# Mutating a nanobody against ThiS

Target, thiamine biosynthesis protein ThiS from a Gammaproteobacteria bacterium: MNVILNGKKIFLEKKLSLNDFLIMHNLKENNIVIEINRNIITKSLWHDYELKNNDKIEIITAVGGG

Starting binder, a 123-residue nanobody (VHH): QVQLQESGGGLVQAGGSLRLSCAASERISSFNDMGWFRQAPGREREFLAQIAIRYGVAYYAESVKDRTTISRDNAKNTVYLEMNNLNADDTGIYFCAAIRSGILALYPENAYWGQGTQVTVSS

Here is the predicted structure of the unmutated complex.
């Protein structure tokens, strides 16, 4: 399925939940905000969200600038 | 120090295929993602493919998904790129990259990089 990941068009070889996607990239332990289709998906909902074709995913890391 | 060594580049015919290898100086399971980028002369480095090493799950740039395969062999500490149906626009330097955490396609600035291998497509 195709997604737009931080503005990049990426083909995912496999269907994934948001939670599994974040686990695969070792991102669950980071201080991050996930926005999909302009809606923030809170941490409590990550298990329940299945990534869909053409989802626009924004991963925002909470960095203090140094 | 982490070292990534690409091989398998060279001259290939249009319509042909490339198969590149990237050997790592340590166990590839120490990385979260490994993958491939390329850079044509005068252009920005372009993401092609990545694989989540522990899970074997591949991501591809949409533009090359139909003719590109990334794979890994943990026993050989090696990641492979196969690309079919090559054309002149595929000419460039192909780079292996590895990242310990995050998403390689999004955070290339945090990756370790190979020196690259030249691929030249001729008619």
């Amino acid at each position: 399925m195709n997604v737009i990941l931080n503005g990049k068009k990426i083909f995912l070889e496999k269907k994934l939940s948001l939670n599994d996607f974040l686990i695969m990239h070792n991102l669950k332990e980071n201080n991050i905000v996930i926005e999909i289709n302009r809606n923030i998906i809170t941490k409590s909902l990550w298990h329940d969200y299945e990534l869909k074709n053409n989802d626009k995913i924004e991963i925002i890391t909470a960095v203090g600038g140094g | 120090q982490v070292q990534l060594q690409e091989s398998g580049g060279g001259l290939v015919q249009a319509g042909g295929s490339l198969r590149l290898s990237c050997a790592a100086s340590e166990r590839i399971s120490s990385f979260n993602d490994m993958g491939w980028f390329r850079q044509a002369p005068g252009r920005e480095r372009e993401f092609l493919a990545q694989i989540a090493i522990r899970y074997g799950v591949a991501y591809y740039a949409e533009s090359v998904k139909d003719r590109t395969t990334i794979s890994r062999d943990n026993a050989k500490n090696t990641v492979y790129l196969e690309m079919n149906n090559l054309n002149a626009d595929d000419t460039g330097i192909y780079f292996c990259a590895a990242i310990r955490s995050g998403i390689l396609a999004l955070y290339p600035e945090n990756a370790y990089w190979g020196q690259g291998t030249q691929v030249t497509v001729s008619s």

The site spans the target's N-terminal strands (L5 and K8 to L12), the loop carrying E13 and K14, and a helix bearing F21, M24 and H25, followed by N26 and L27. The binder meets it with all three CDR loops and some framework residues. Numbering is sequential along each chain and follows no antibody scheme.

All structures and binding effects here are computed, not measured. Every mutation is in the binder, and each variant is built on, and compared with, the best design so far.

## A58I, Y59W and G102T

In CDR2, A58 hydrogen-bonds through its backbone to target E13, while Y59 lies against target I10, L12, F21, M24 and H25. In CDR3, G102 makes backbone hydrogen bonds to target H25. Are these mutations bad news for binding?

Result: Yes, very bad news, by prediction. The model cannot place the binder reliably. Added bulk may crowd the close backbone contacts, but no single mutation can be blamed.

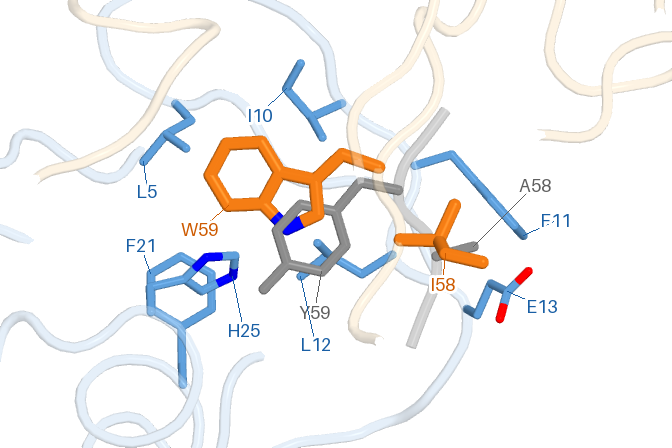
Y59W and A58I near target I10, L12, E13 and H25, with old side chains gray, new ones orange and target residues blue. In every panel, a dashed line is a polar contact in that particular model; the text counts only contacts that most of the models share.

## Y55D and A58V

In CDR2, Y55 rests on target M24, and A58 is hydrogen-bonded to target E13. Would these mutations raise or lower binding?

Result: Lower it, the model predicts. D55 only grazes target M24, V58 touches target E13 without the hydrogen bonds, and binder N32 loses contact with target H25. Either mutation could be responsible.

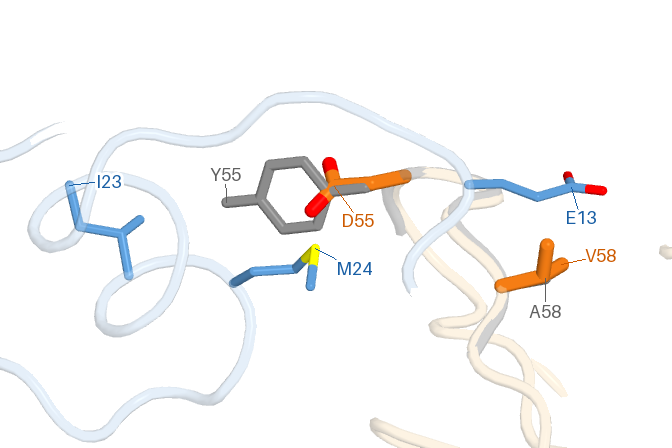
A58V and Y55D with target E13, I23 and M24.

## I103L

I103 in CDR3 sits among target L5, F21, H25 and L27. How does leucine affect complex formation?

Result: It is predicted to be essentially unaffected. L103 keeps those neighbours except target L27. Binder G102 loses a hydrogen bond to target H25, while binder S101 gains one to target N26. This largely hydrophobic patch seems to accept either isomer.

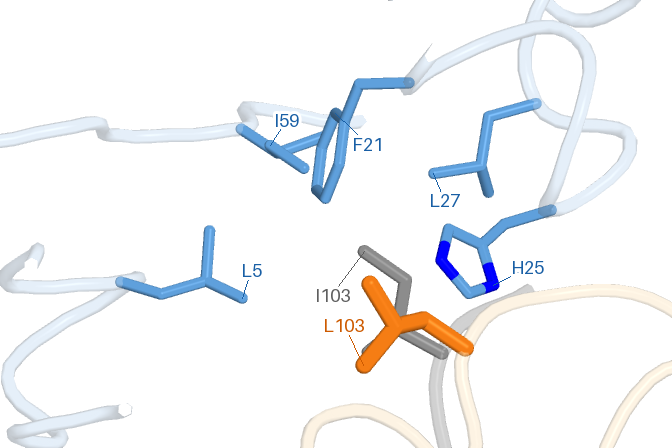
I103L with target L5, F21, H25 and L27.

## Y59V

Y59 reaches from target I10 and L12 to the helix, where it hydrogen-bonds to H25. What binding outcome is expected with valine?

Result: Binding is likely impaired. V59 touches only target I10 and L12, and binder F47 loses contact with target I10. Giving up the helix contacts without enough in return probably explains the drop.

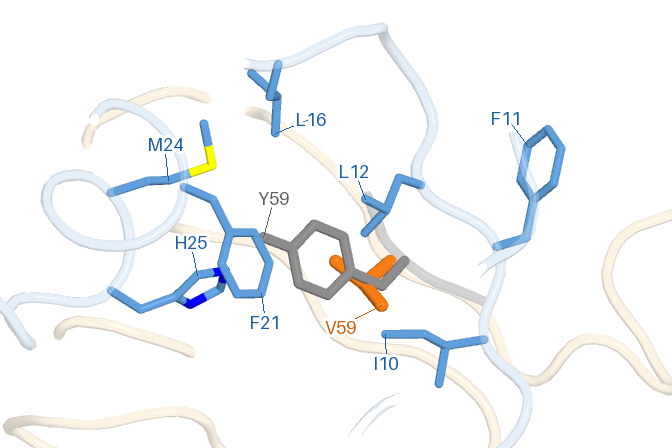
Y59V with target I10, L12, F21, M24 and H25.

## S101R, G102E and A105Y

In CDR3, S101 brushes target H25 and N26, G102 hydrogen-bonds to target H25, and A105 lies lightly against target K8 and I10. In what direction, if any, would these mutations move binding?

Result: Sharply downward, by prediction. No dependable binding mode emerges. Three large side chains replacing small ones may overfill the space around the loop.

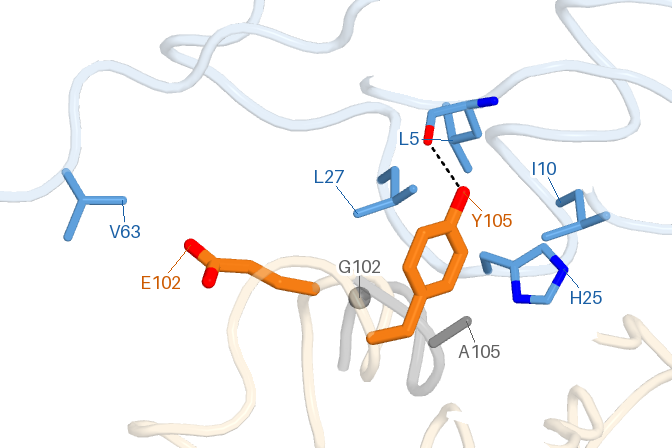
A105Y and G102E with target L5, I10, H25 and L27.

## Y55R and L106K

Y55 contacts target M24, and L106 in CDR3 lies against target L5, N6 and K8. Are these mutations bad news for binding?

Result: Yes, the predicted loss is large, and the binder's placement becomes uncertain. Lysine would put a positive charge beside hydrophobic L5 and positive K8 on the target, a plausible problem, though Y55R may contribute.

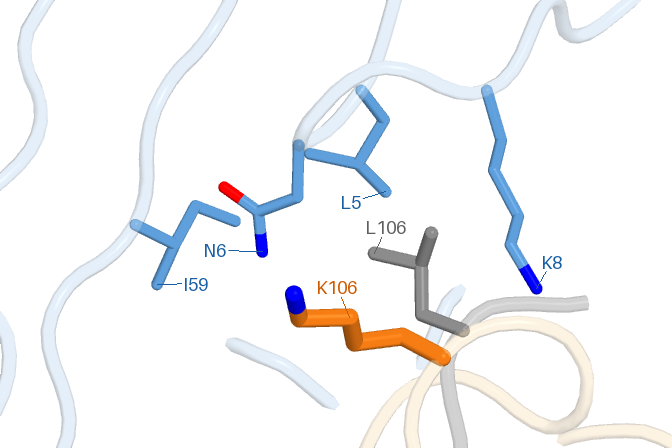
L106K with target L5, N6, K8 and I59.

## A52V, A58K and Y59I

In CDR2, A52 touches target M24, A58 bonds to target E13, and Y59 bridges the target's strand and helix. Would these mutations raise or lower binding?

Result: Raise it, the model predicts, making this the best design so far. V52 touches target H25 as well as M24, K58 keeps the backbone pairing with target E13, and I59 contacts target I10 and L12. Valine may fill space by the helix, and lysine may suit the nearby glutamate, although no salt bridge is seen. The credit belongs to the set, and all three carry forward.

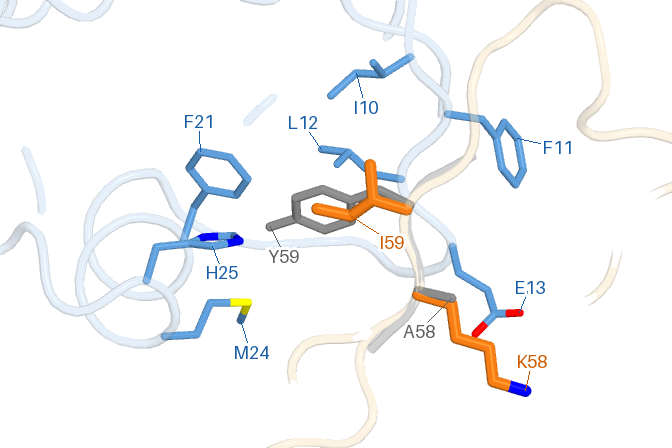
Y59I and A58K with target I10, L12, E13 and H25.

## K58F, L106I and Y107S

K58 pairs with the backbone of target E13. In CDR3, L106 touches target L5 and N6, and Y107 hydrogen-bonds to target T61. How do these mutations affect complex formation?

Result: It is predicted to be disfavoured. I106 keeps leucine's neighbours, but F58 loses the backbone pairing and S107 has no lasting contact. The lost hydrogen bonds may be the cause.

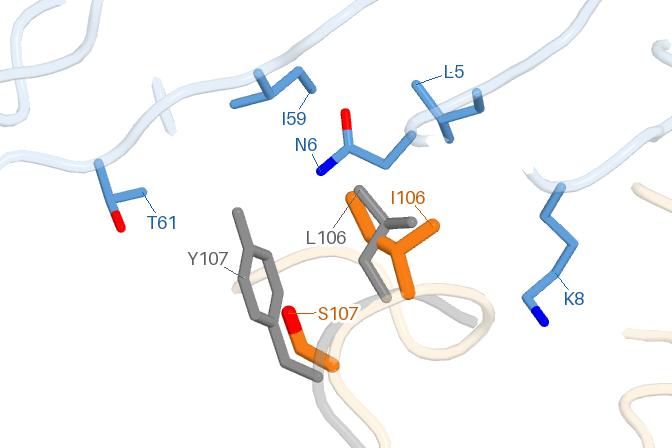
L106I and Y107S with target L5, N6, K8 and T61.

## A105V

A105 in CDR3 only skims target K8. What binding outcome is expected with valine?

Result: Binding is likely improved, and A105V joins the best design so far. V105 settles against target K8, although binder I103 loses contact with target L5. A slightly larger nonpolar group may suit the hydrocarbon stretch of the lysine side chain.

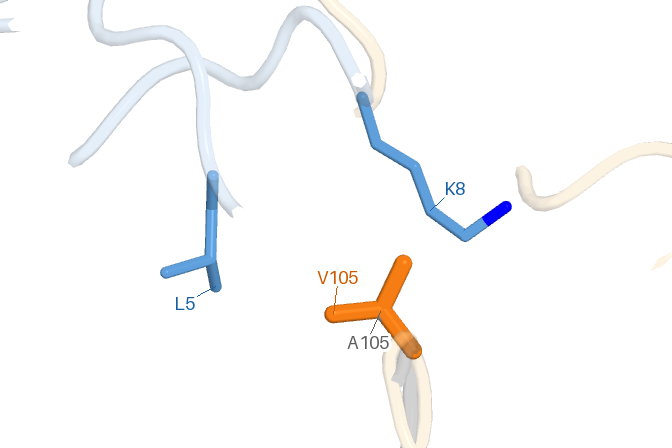
A105V with target L5 and K8.

## D33L and Y55H

D33 in CDR1, initially hydrogen-bonded to target H25, now only brushes it. Y55 rests on target M24. In what direction would these mutations move binding?

Result: Far downward, by prediction. L33 contacts target H25, H55 stays on target M24, and binder Q50 gains a hydrogen bond to target H25, while binder V52 loses target M24. These contacts do not explain so large a drop.

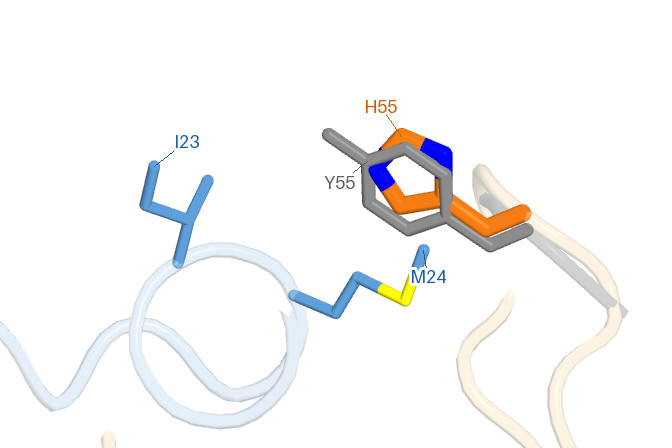
Y55H with target I23 and M24.

## Q50N and G102H

Q50 in CDR2 grazes target H25, and G102 pairs with that residue's backbone. Are these mutations bad news for binding?

Result: Yes, binding is predicted to weaken. N50 has no steady contact, yet H102 keeps the pairing, hydrogen-bonds to the backbone of target N26 and touches target L27. The loop may need glycine's flexibility, but the contacts leave the cause open.

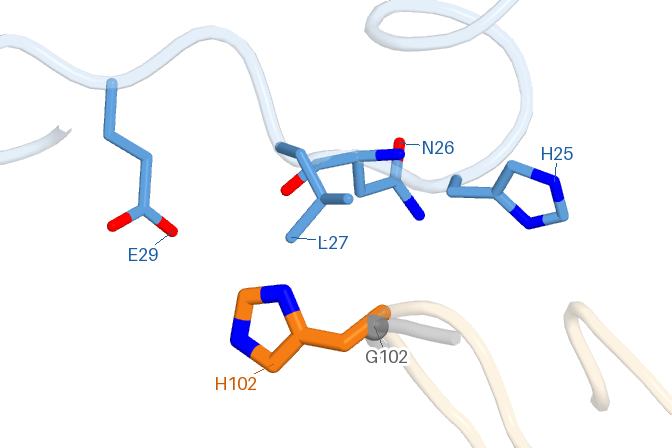
G102H with target H25, N26, L27 and E29.

## K58Y and I59F

K58 pairs with target E13, and I59 lies on target I10 and L12. Would two aromatic residues here raise or lower binding?

Result: Lower it, the model predicts. Y58 keeps the pairing, and F59 extends to target F21 and H25. Broader contact does not account for a loss; removing lysine's charge or crowding V52 in the binder might.

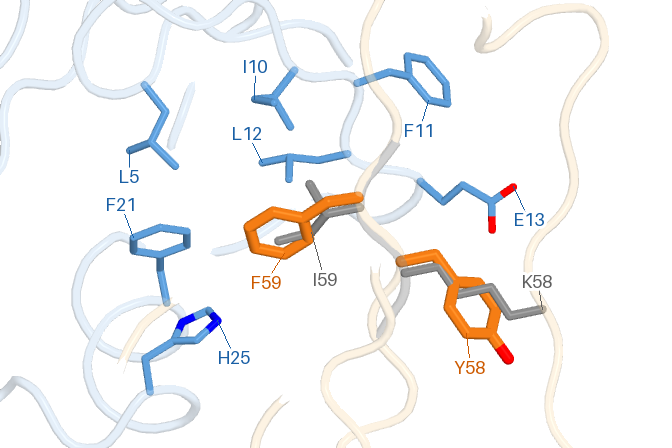
I59F and K58Y with target I10, L12, E13, F21 and H25.

## Y55E

The ring of Y55 lies on target M24. How does glutamate affect complex formation?

Result: It is predicted to stay about the same, and the mutation is not kept. E55 still contacts target M24, perhaps through its methylene groups, so the ring appears dispensable.

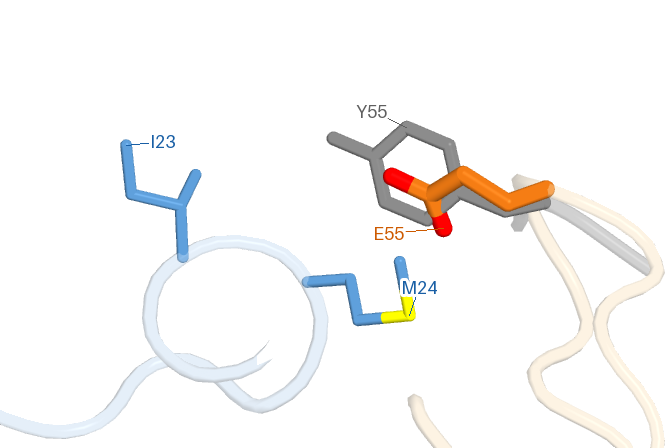
Y55E with target I23 and M24.

## V57T

V57 in CDR2 touches target K14 and M24. What binding outcome is expected with threonine?

Result: Binding is likely comparable, and valine stays. T57 has the same neighbours, probably because its shape is so similar.

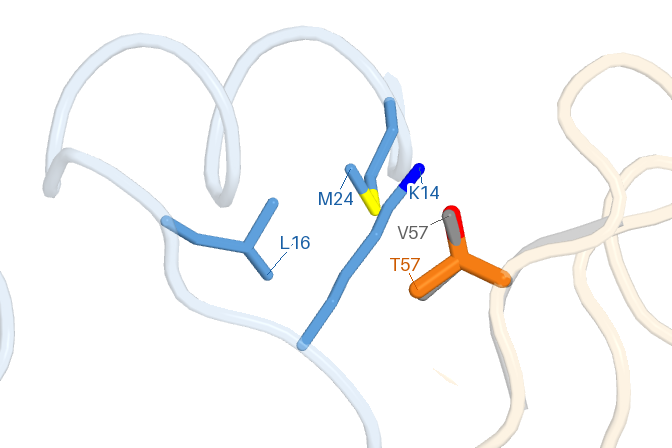
V57T with target K14, L16 and M24.

## N32D and L106P

N32 in CDR1 hydrogen-bonds to target N26 and the backbone of target M24. L106 touches target L5 and N6. In what direction would these mutations move binding?

Result: Steeply downward, by prediction. D32 loses its hydrogen bonds, P106 shifts from target L5 toward K8, and binder K58 loses its pairing with target E13. Aspartate cannot donate a side-chain hydrogen bond as asparagine does, and proline may distort CDR3, so both are suspects.

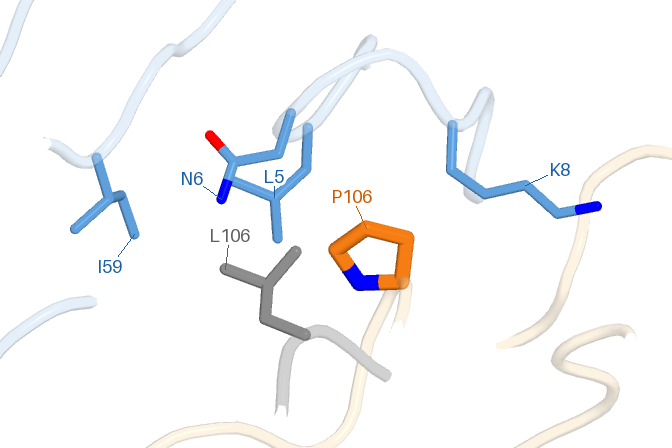
L106P with target L5, N6, K8 and I59.

## Y107S

Y107 now makes only glancing contact with target I59 and T61. Is serine bad news for binding?

Result: No, it is predicted to be neither good nor bad. S107 makes no steady contact, suggesting that this position contributes little. The earlier loss with K58F, L106I and Y107S may therefore stem from the other two, though the background differs.

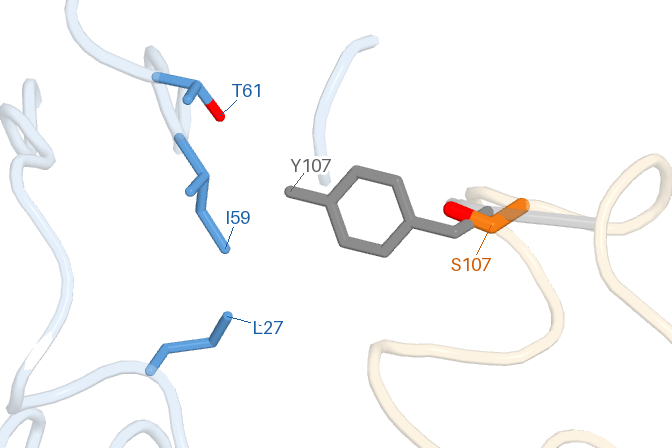
Y107S with target L27, I59 and T61.

## D33G

D33 lies just within reach of target H25. Would glycine raise or lower binding?

Result: Lower it, the model predicts. G33 loses touch with the target, and binder I103 leaves target F21, despite new contacts at target I23 and N26. Aspartate may help hold the neighbouring loops in place.

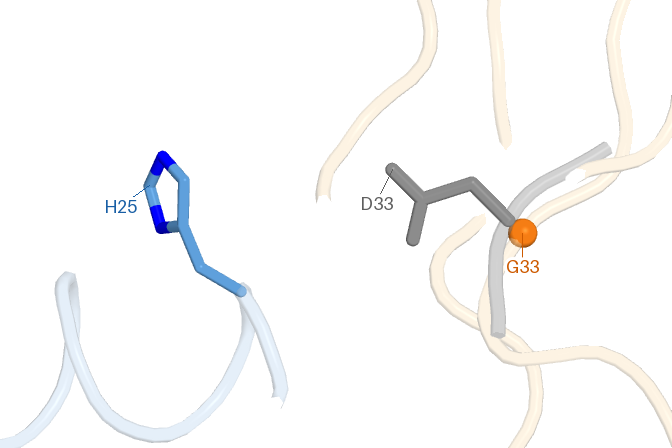
D33G with target H25.

## S101G

S101 brushes target H25 and N26. How does glycine affect complex formation?

Result: It is predicted to be little changed. G101 still grazes target H25, so the serine side chain seems to add little. Binder V105 loses target K8 without a clear penalty, a hint that this contact may not fully explain the gain from A105V.

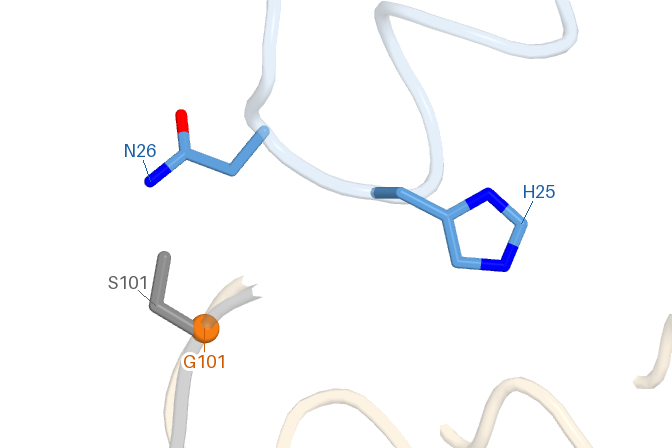
S101G with target H25 and N26.

## Y55E and V57F

Y55 rests on target M24, and V57 touches target K14 and M24. What binding outcome is expected from this pair?

Result: Binding is likely improved, and both mutations are kept. E55 only skims target M24, but F57 spreads across target L12, E13, K14, L16 and M24, and binder K58 gains a hydrogen bond to target E13. Because Y55E alone changes little on the same background, V57F probably drives the gain by filling a partly hydrophobic recess.

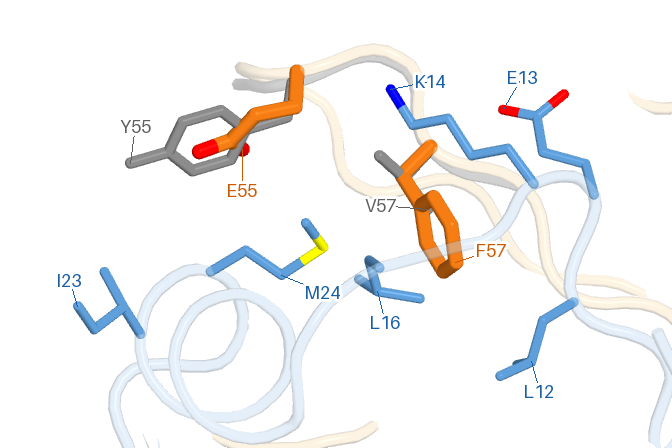
V57F and Y55E with target L12, E13, K14, L16 and M24.

## The best design overall

The best design carries A52V, Y55E, V57F, A58K, Y59I and A105V. It is predicted to bind far better than the starting binder, with a confidently modelled interface.

Final sequence: QVQLQESGGGLVQAGGSLRLSCAASERISSFNDMGWFRQAPGREREFLAQIVIREGFKIYAESVKDRTTISRDNAKNTVYLEMNNLNADDTGIYFCAAIRSGILVLYPENAYWGQGTQVTVSS

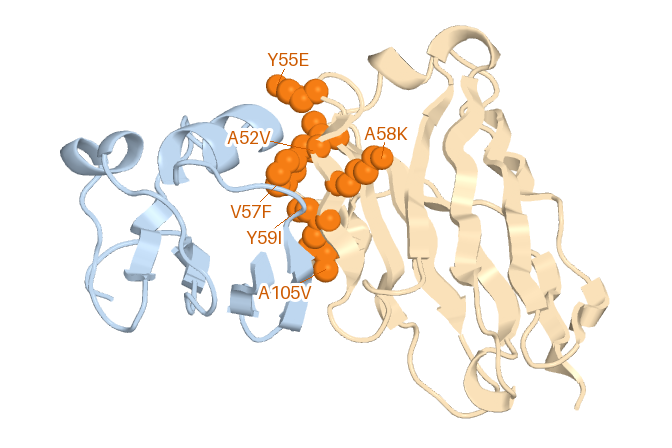
The whole final complex, with the target pale blue, the binder pale orange and the side chains that differ from the start as orange spheres.

## What this target wants from a binder

The predictions favor backbone pairing along the target's edge, with binder K58, Y60 and E62 meeting target E13, F11 and K9. At the helix, binder N32 and G102 hydrogen-bond to the backbones of target M24 and H25.

Around these bonds, they favor well-fitted hydrophobic side chains. Binder position 57 suits phenylalanine against target L12, L16 and M24, and position 105 suits valine beside target K8. Position 103 accepts isoleucine or leucine by target F21, and L106 covers target L5. Binder V52, K58 and I59 are supported as a set. Binder positions 55, 101 and 107 tolerate glutamate, glycine and serine, respectively.

The predictions argue against glycine at binder position 33 and against valine at 59 on the starting background. They also discourage N32D, larger residues at 102, lysine or proline at 106, and aromatic or beta-branched residues at 58, although each of these appears only alongside other mutations.